The target is a tetratricopeptide repeat protein from Bacteroidales, or possibly one domain of it. Its site is mostly helical, with hydrophobic I27, L28, M36, L40 and L61 lying among polar residues such as D24, N58, Q62 and E65, beside a loop bearing G30 and R32.

Target sequence: MKNIQQIKDLVSSGSADEVIRATDEWILAGSRDADMAMALYLRGNAFRQKQQWGSAMNCYLQAIEIDPDGPATEAYRNAQDILAYYHKDYYNP

The binder is a nanobody, numbered sequentially along its chain and not by an antibody scheme.

Starting sequence: EVQLVESGGGLVQAGESLRLSCAASGSISNAIFLGWYRQPPGKQREGVAAIDRFGMPIYAESVKGRFAISKANAKNTVYLQMNSLRPEDTAVYYCKVVRRKGDYWGQGTQVTVSS

Co-folded model of the target and the binder:
Amino acid sequence: MKNIQQIKDLVSSGSADEVIRATDEWILAGSRDADMAMALYLRGNAFRQKQQWGSAMNCYLQAIEIDPDGPATEAYRNAQDILAYYHKDYYNP
Amino acid sequence: EVQLVESGGGLVQAGESLRLSCAASGSISNAIFLGWYRQPPGKQREGVAAIDRFGMPIYAESVKGRFAISKANAKNTVYLQMNSLRPEDTAVYYCKVVRRKGDYWGQGTQVTVSS
Repeated sequence: MKNIQQIKDLVSSGSADEVIRATDEWILAGSRDADMAMALYLRGNAFRQKQQWGSAMNCYLQAIEIDPDGPATEAYRNAQDILAYYHKDYYNP
Repeated sequence: EVQLVESGGGLVQAGESLRLSCAASGSISNAIFLGWYRQPPGKQREGVAAIDRFGMPIYAESVKGRFAISKANAKNTVYLQMNSLRPEDTAVYYCKVVRRKGDYWGQGTQVTVSS
């Protein structure tokens, strides 16, 4: 299982699919700690890079539920703002 | 507290299928993840499959293409369809519900695959 820094390094290499696969292992490990919340945040970023906004926002919500003070809270709000720019209502009304 | 009861285990021959069910005593719609875990004889418990509240499944590499996790929120039930079973799939299978306030485990159901 890759640690959080190794997953961050995968984000820098531009490999969204590798980030998603590495964070699958974190989800299957089933912890509920800050590292799990970070893994879900990075997974959300990978889905966002693939323009899979629904999946990205779902990952951010999961991370917020575990750690509401982590980076996923701002990431979720920013995604909402971007989707509101393209449509006055939610992008998938 | 949520109670979980697994069913559907048994003895089968290699290549056959089984479907496991996990009935929860309360709502599973607010679970962060629902999962299936297994403990092979003499080994540590390992993750098999998980599904999030939005229906996205995740699988261990060893079961990809053979197993399928699903859920029915209205029935408070999570399922594991196990196809093309192998002797190495022999284990006690456990259901797990991950919620914000804690994890809940079933008591397990035995799956034995003979060659």

All structures and outcomes described here are computed predictions, and none comes from an experiment. Each round is compared with the parent sequence, the best design up to that point.

## Round 1: N30S and V98I

With N30S in CDR1 and V98I in CDR3, predicted affinity rises. Position 30 makes no stable contact as either residue. V98 lies against target R32, and the longer isoleucine also reaches G30. Fuller coverage of this loop may explain the gain, although neither mutation is tested alone. Both enter the parent sequence.

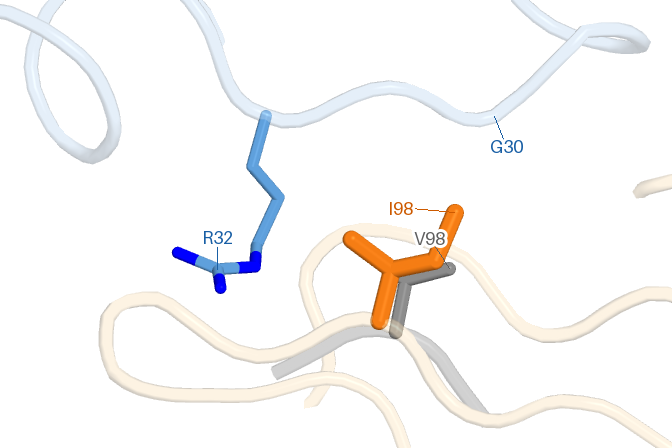
V98I beside target G30 and R32, with the old side chain in gray, the new one in orange and target residues in blue. In every panel, a dashed line is a polar contact in that particular model; only those that persist from model to model count as bonds in the text.

## Round 2: I58V

The CDR2 mutation I58V is predicted to be beneficial and is kept. Valine rests on target D24, I27 and L28, just as isoleucine does. The contacts therefore do not explain the gain, though a side chain one carbon smaller may fit this helix more comfortably.

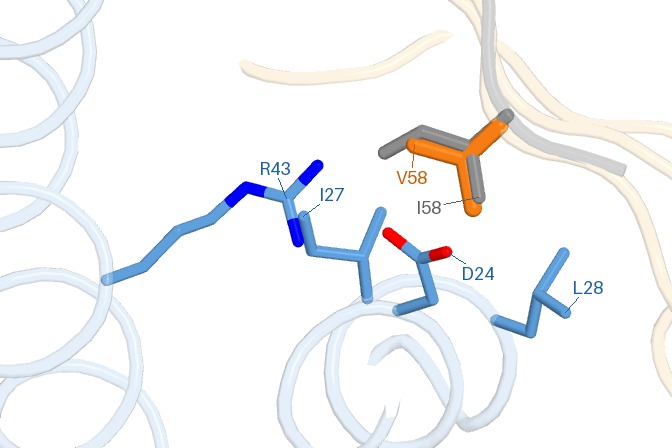
I58V with target D24, I27, L28 and R43.

## Round 3: G102L and D103E

Predicted affinity falls sharply when CDR3 receives G102L and D103E, and the pair is discarded. D103 forms a salt bridge with target R32, whereas glutamate only grazes G30. Leucine loses the marginal contact of G102 with R32, and the backbone hydrogen bond from binder R100 to R32 also disappears. Keeping the negative charge does not preserve the pairing here, but either mutation could be disturbing the loop.

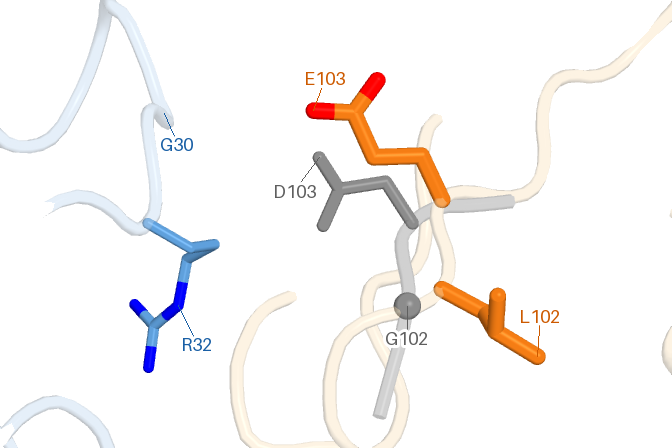
G102L and D103E near target G30 and R32.

## Round 4: F54W

F54W, in CDR2, raises predicted affinity and joins the parent sequence. Phenylalanine packs against target N58, while tryptophan extends over L61 and Q62 as well. The larger ring spans a full turn of the helix and probably buries more surface, including the hydrophobic leucine.

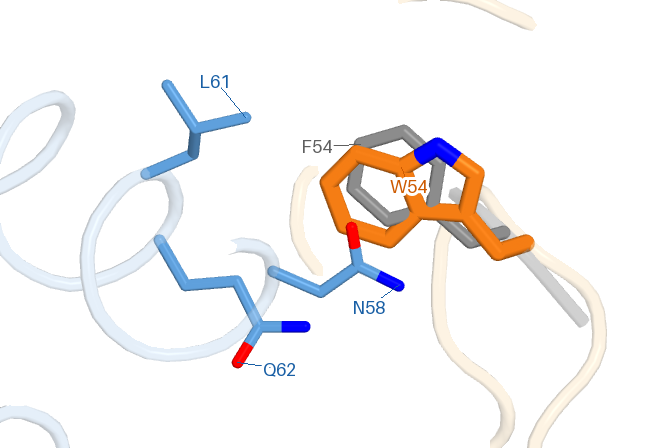
F54W with target N58, L61 and Q62.

## Round 5: F33N

In CDR1, F33N is predicted to be strongly deleterious and is rejected. The phenylalanine ring sits against target I27, M36, L40 and Q62, but asparagine only brushes I27 and Q62. Elsewhere, binder M56 gains contact with target F47, and binder D103 stops packing against R32. A small polar amide probably leaves the largely hydrophobic patch underfilled.

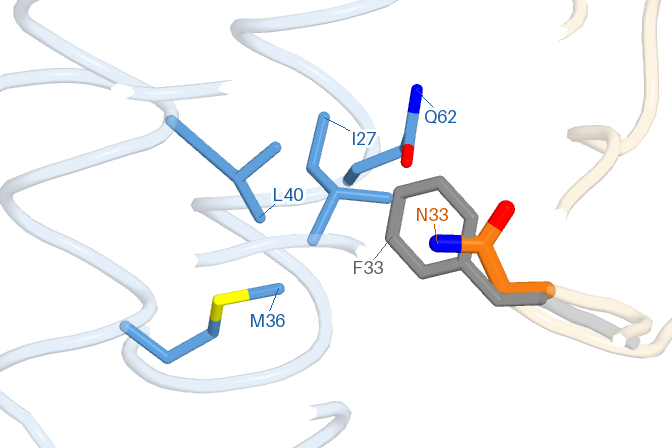
F33N among target I27, M36, L40 and Q62.

## Round 6: V58I

Restoring isoleucine through V58I lowers predicted affinity, so valine stays. Both residues again contact target D24, I27 and L28. Binder I32 gains contact with target I66 and binder R99 a backbone hydrogen bond to R32, while D103 loses its packing on R32. These shifts offer no clear explanation, but the preference for valine holds with either F54 or W54 in the binder.

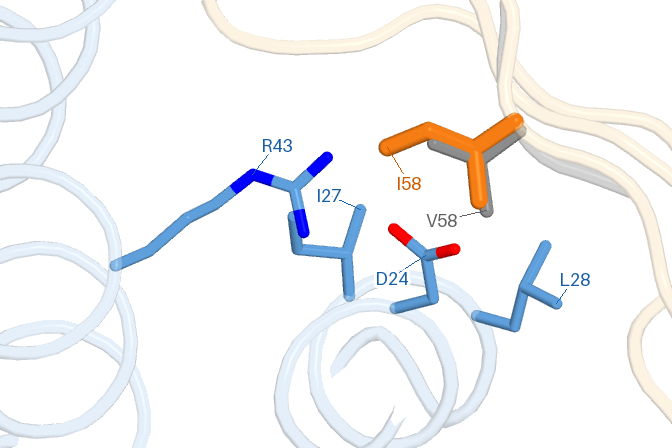
V58I with target D24, I27, L28 and R43.

## Round 7: R100M and D103N

Together, the CDR3 mutations R100M and D103N are predicted to be deleterious, and neither is kept. Methionine retains the backbone hydrogen bond to target R32 but loses the arginine's contact with E65. Asparagine still lies against R32 but, being uncharged, cannot form the salt bridge. Each mutation removes a charge near an opposite one on the target, so either may contribute.

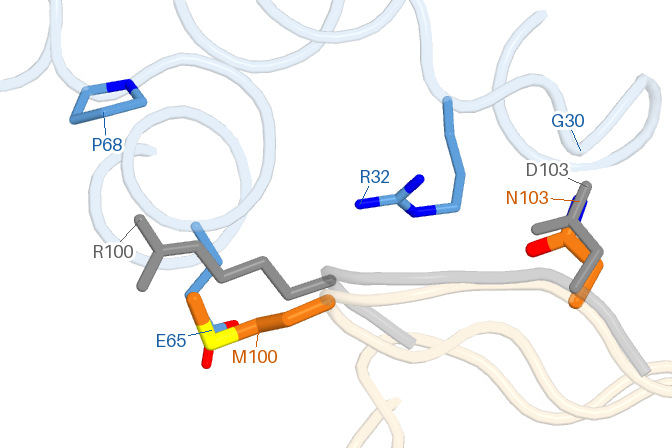
R100M and D103N with target G30, R32, E65 and P68.

## Round 8: R99Y

Predicted affinity is essentially unchanged by R99Y in CDR3, and the parent sequence stands. Arginine and tyrosine both have only glancing contact with target R32. Binder D103 loses its packing and its salt bridge with R32 in this model, which cautions against treating that bridge as indispensable.

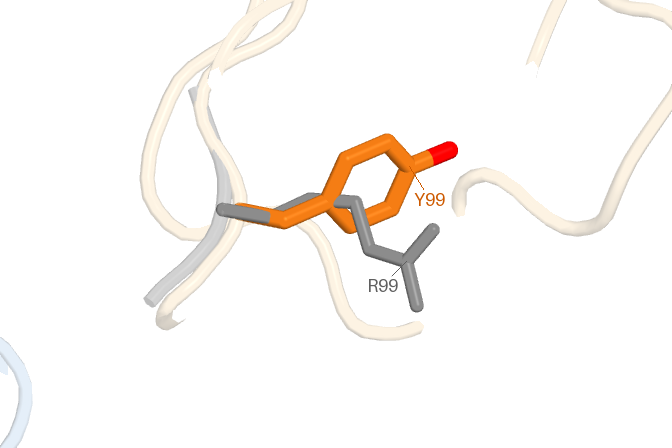
R99Y, with no target residue close enough to be drawn.

## Round 9: V58Q

V58Q causes a large fall in predicted affinity and is dropped. Valine sits on target D24, I27 and L28, but the glutamine variant cannot be placed reliably, so its contacts are unknown. A longer, polar side chain plausibly suits I27 and L28 poorly, consistent with compact valine outperforming isoleucine.

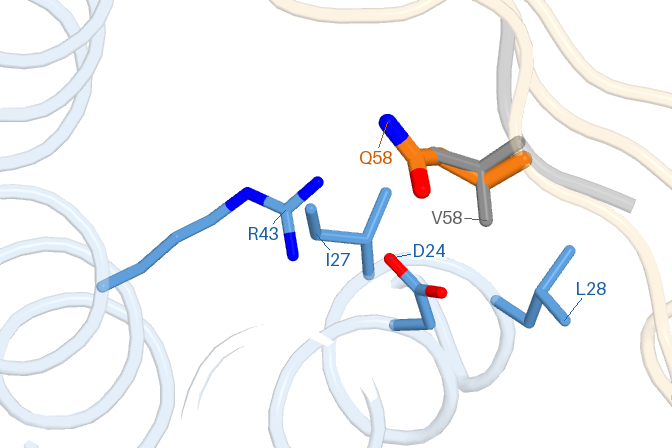
V58Q with target D24, I27, L28 and R43.

## Round 10: Y59I

The neighboring CDR2 mutation Y59I is predicted to be neutral and is not adopted. Either side chain only skims target L28, so exchanging an aromatic ring for a branched aliphatic group probably alters little of the interface.

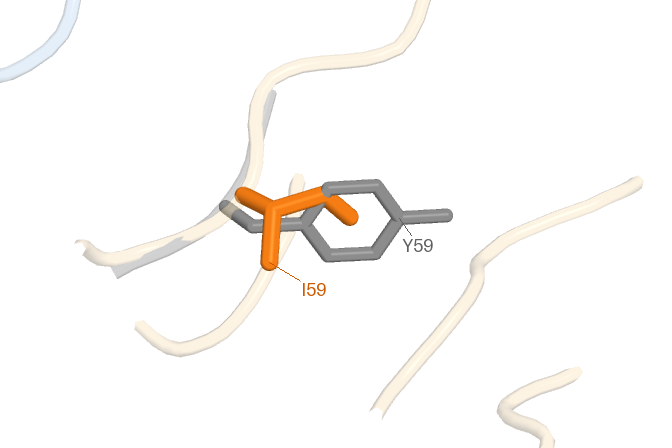
Y59I, with no target residue near enough to show.

## Round 11: R53V

With R53V in CDR2, predicted affinity falls steeply, and arginine is retained. R53 forms a salt bridge with target E65, whereas valine makes no lasting contact. Since no other contact changes, the likely cause is the loss of the length and positive charge needed to engage the glutamate.

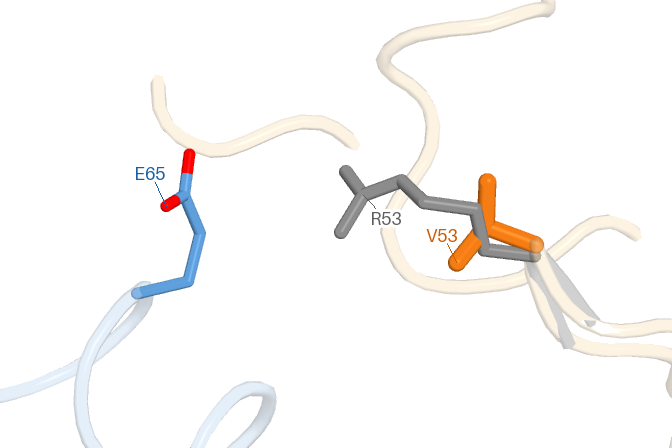
R53V opposite target E65.

## Round 12: G102Q

G102Q is predicted to be neutral, leaving the parent sequence as it is. Like glycine, glutamine has little contact with target R32, although binder K101 gains a backbone hydrogen bond to it. Position 102 can thus accept a side chain. This directs some suspicion toward D103E in round 3, without clearing leucine.

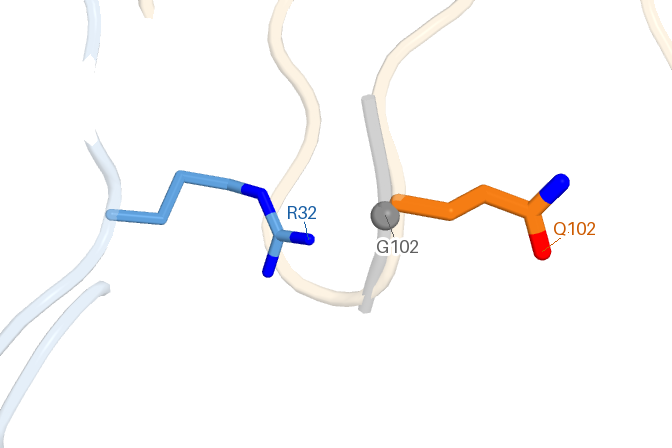
G102Q near target R32.

## Round 13: K101E

Reversing a CDR3 charge through K101E leaves predicted affinity about level, and the mutation is not carried forward. Glutamate might be expected to attract target R32, but like lysine it remains at the fringe of that residue and forms no salt bridge.

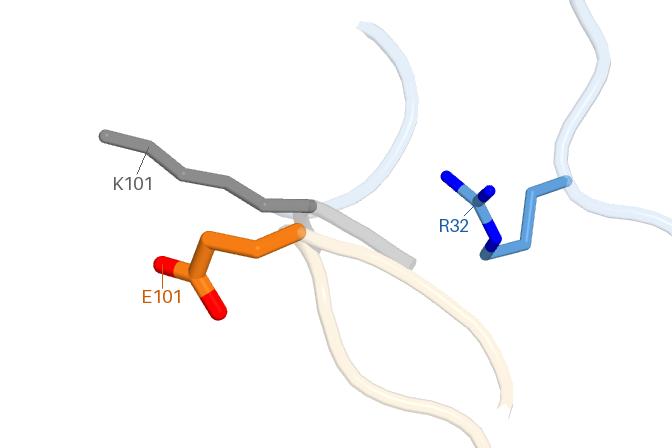
K101E near target R32.

## Round 14: F33L

Predicted affinity falls with F33L, so phenylalanine remains. Of the ring's target partners I27, M36, L40 and Q62, leucine keeps only I27. Binder D52 also loses its hydrogen bond to Q62, while binder I32 gains contact with I66. The penalty is milder than with asparagine, suggesting that hydrophobicity helps but that the patch also needs the ring's size and shape.

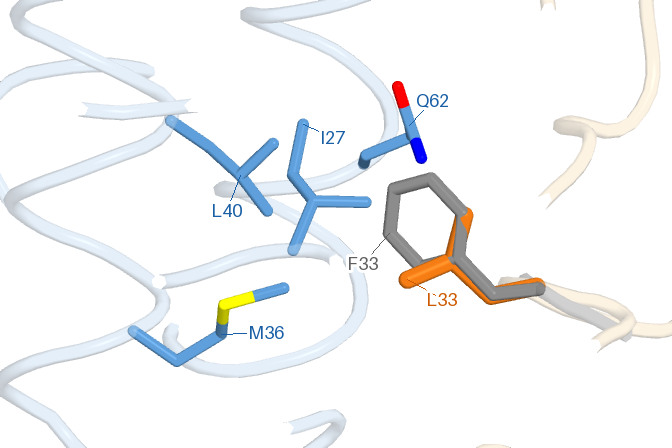
F33L among target I27, M36, L40 and Q62.

## Round 15: K101L

The mutation K101L is predicted to be neutral and is set aside. Leucine, like lysine, scarcely reaches target R32. Positive, negative and hydrophobic side chains perform alike here, as expected of a peripheral position.

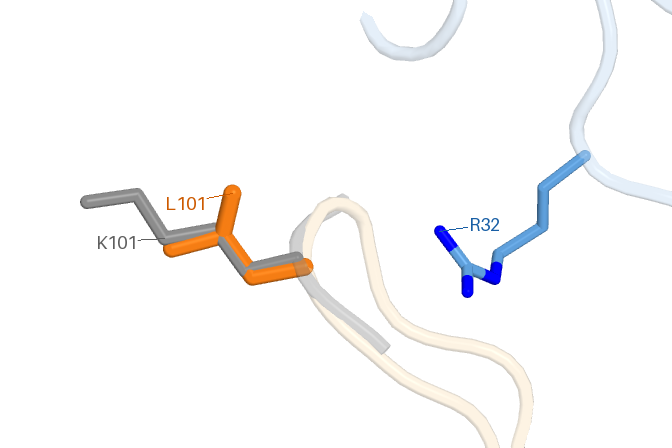
K101L near target R32.

## Round 16: K96R and G102Y

Combining K96R and G102Y in CDR3 makes little difference to predicted affinity, and the parent sequence is retained. K96 hydrogen-bonds to the backbone of target G30. Arginine keeps that bond, adds one to the A29 backbone and packs against G30, while tyrosine, like glycine, only grazes R32.

Binder R100 gains a hydrogen bond to the target E65 backbone, and K101 a backbone hydrogen bond to R32. However, binder F33 loses contact with M36, and D103 no longer packs against R32. The gains and losses may cancel, and the mutations cannot be assessed separately.

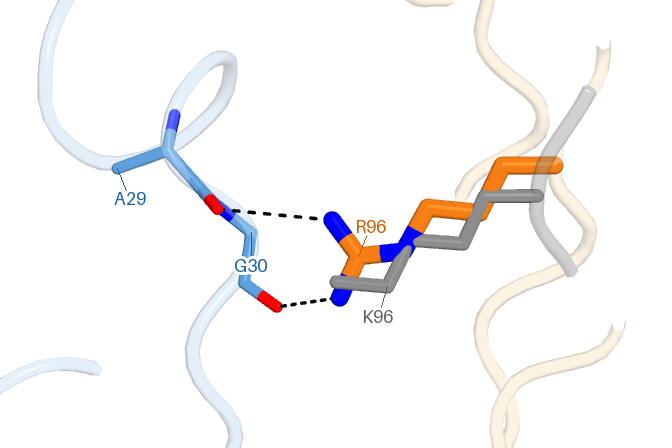
K96R with target A29 and G30.

## The final design and the target's preferences

The best design is the parent sequence established in round 4, carrying N30S, F54W, I58V and V98I. Its interface is modelled with confidence, and its predicted affinity is far higher than that of the starting design.

Final sequence: EVQLVESGGGLVQAGESLRLSCAASGSISSAIFLGWYRQPPGKQREGVAAIDRWGMPVYAESVKGRFAISKANAKNTVYLQMNSLRPEDTAVYYCKVIRRKGDYWGQGTQVTVSS

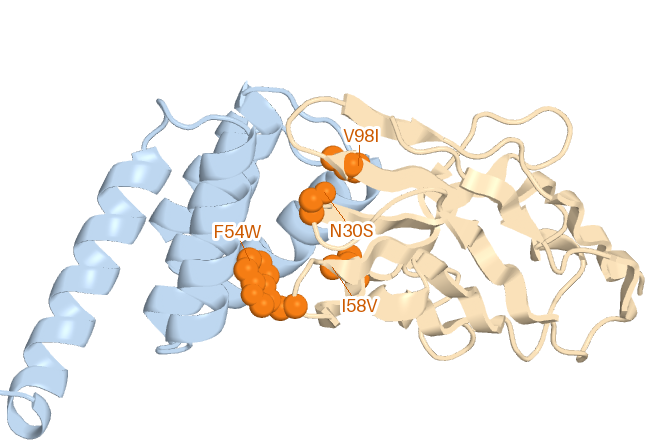
The final complex, with the target in pale blue, the binder in pale orange and the side chains that differ from the start as orange spheres.

The predictions favor hydrophobic side chains sized to each helical patch: phenylalanine at binder position 33 against target I27, M36, L40 and Q62, tryptophan at 54 across N58, L61 and Q62, and compact valine at 58 on D24, I27 and L28. They also favor arginine at 53 to pair with target E65.

At the target's loop, they support binder I98, R100 and D103 around R32, although these are tested only in paired mutations. The final model also has binder I32 against Q62 and E65, and hydrogen bonds from binder D52 to Q62, Y37 to the L28 backbone and K96 to the G30 backbone, whose individual contributions are not isolated.

Binder positions 59, 99 and 101 tolerate the substitutions tried without predicted gain, as does 102 with glutamine. The changes to avoid, according to the predictions, are smaller or polar residues at 33, larger or polar residues at 58, loss of the long cationic side chain at 53, and the paired CDR3 mutations that replace D103.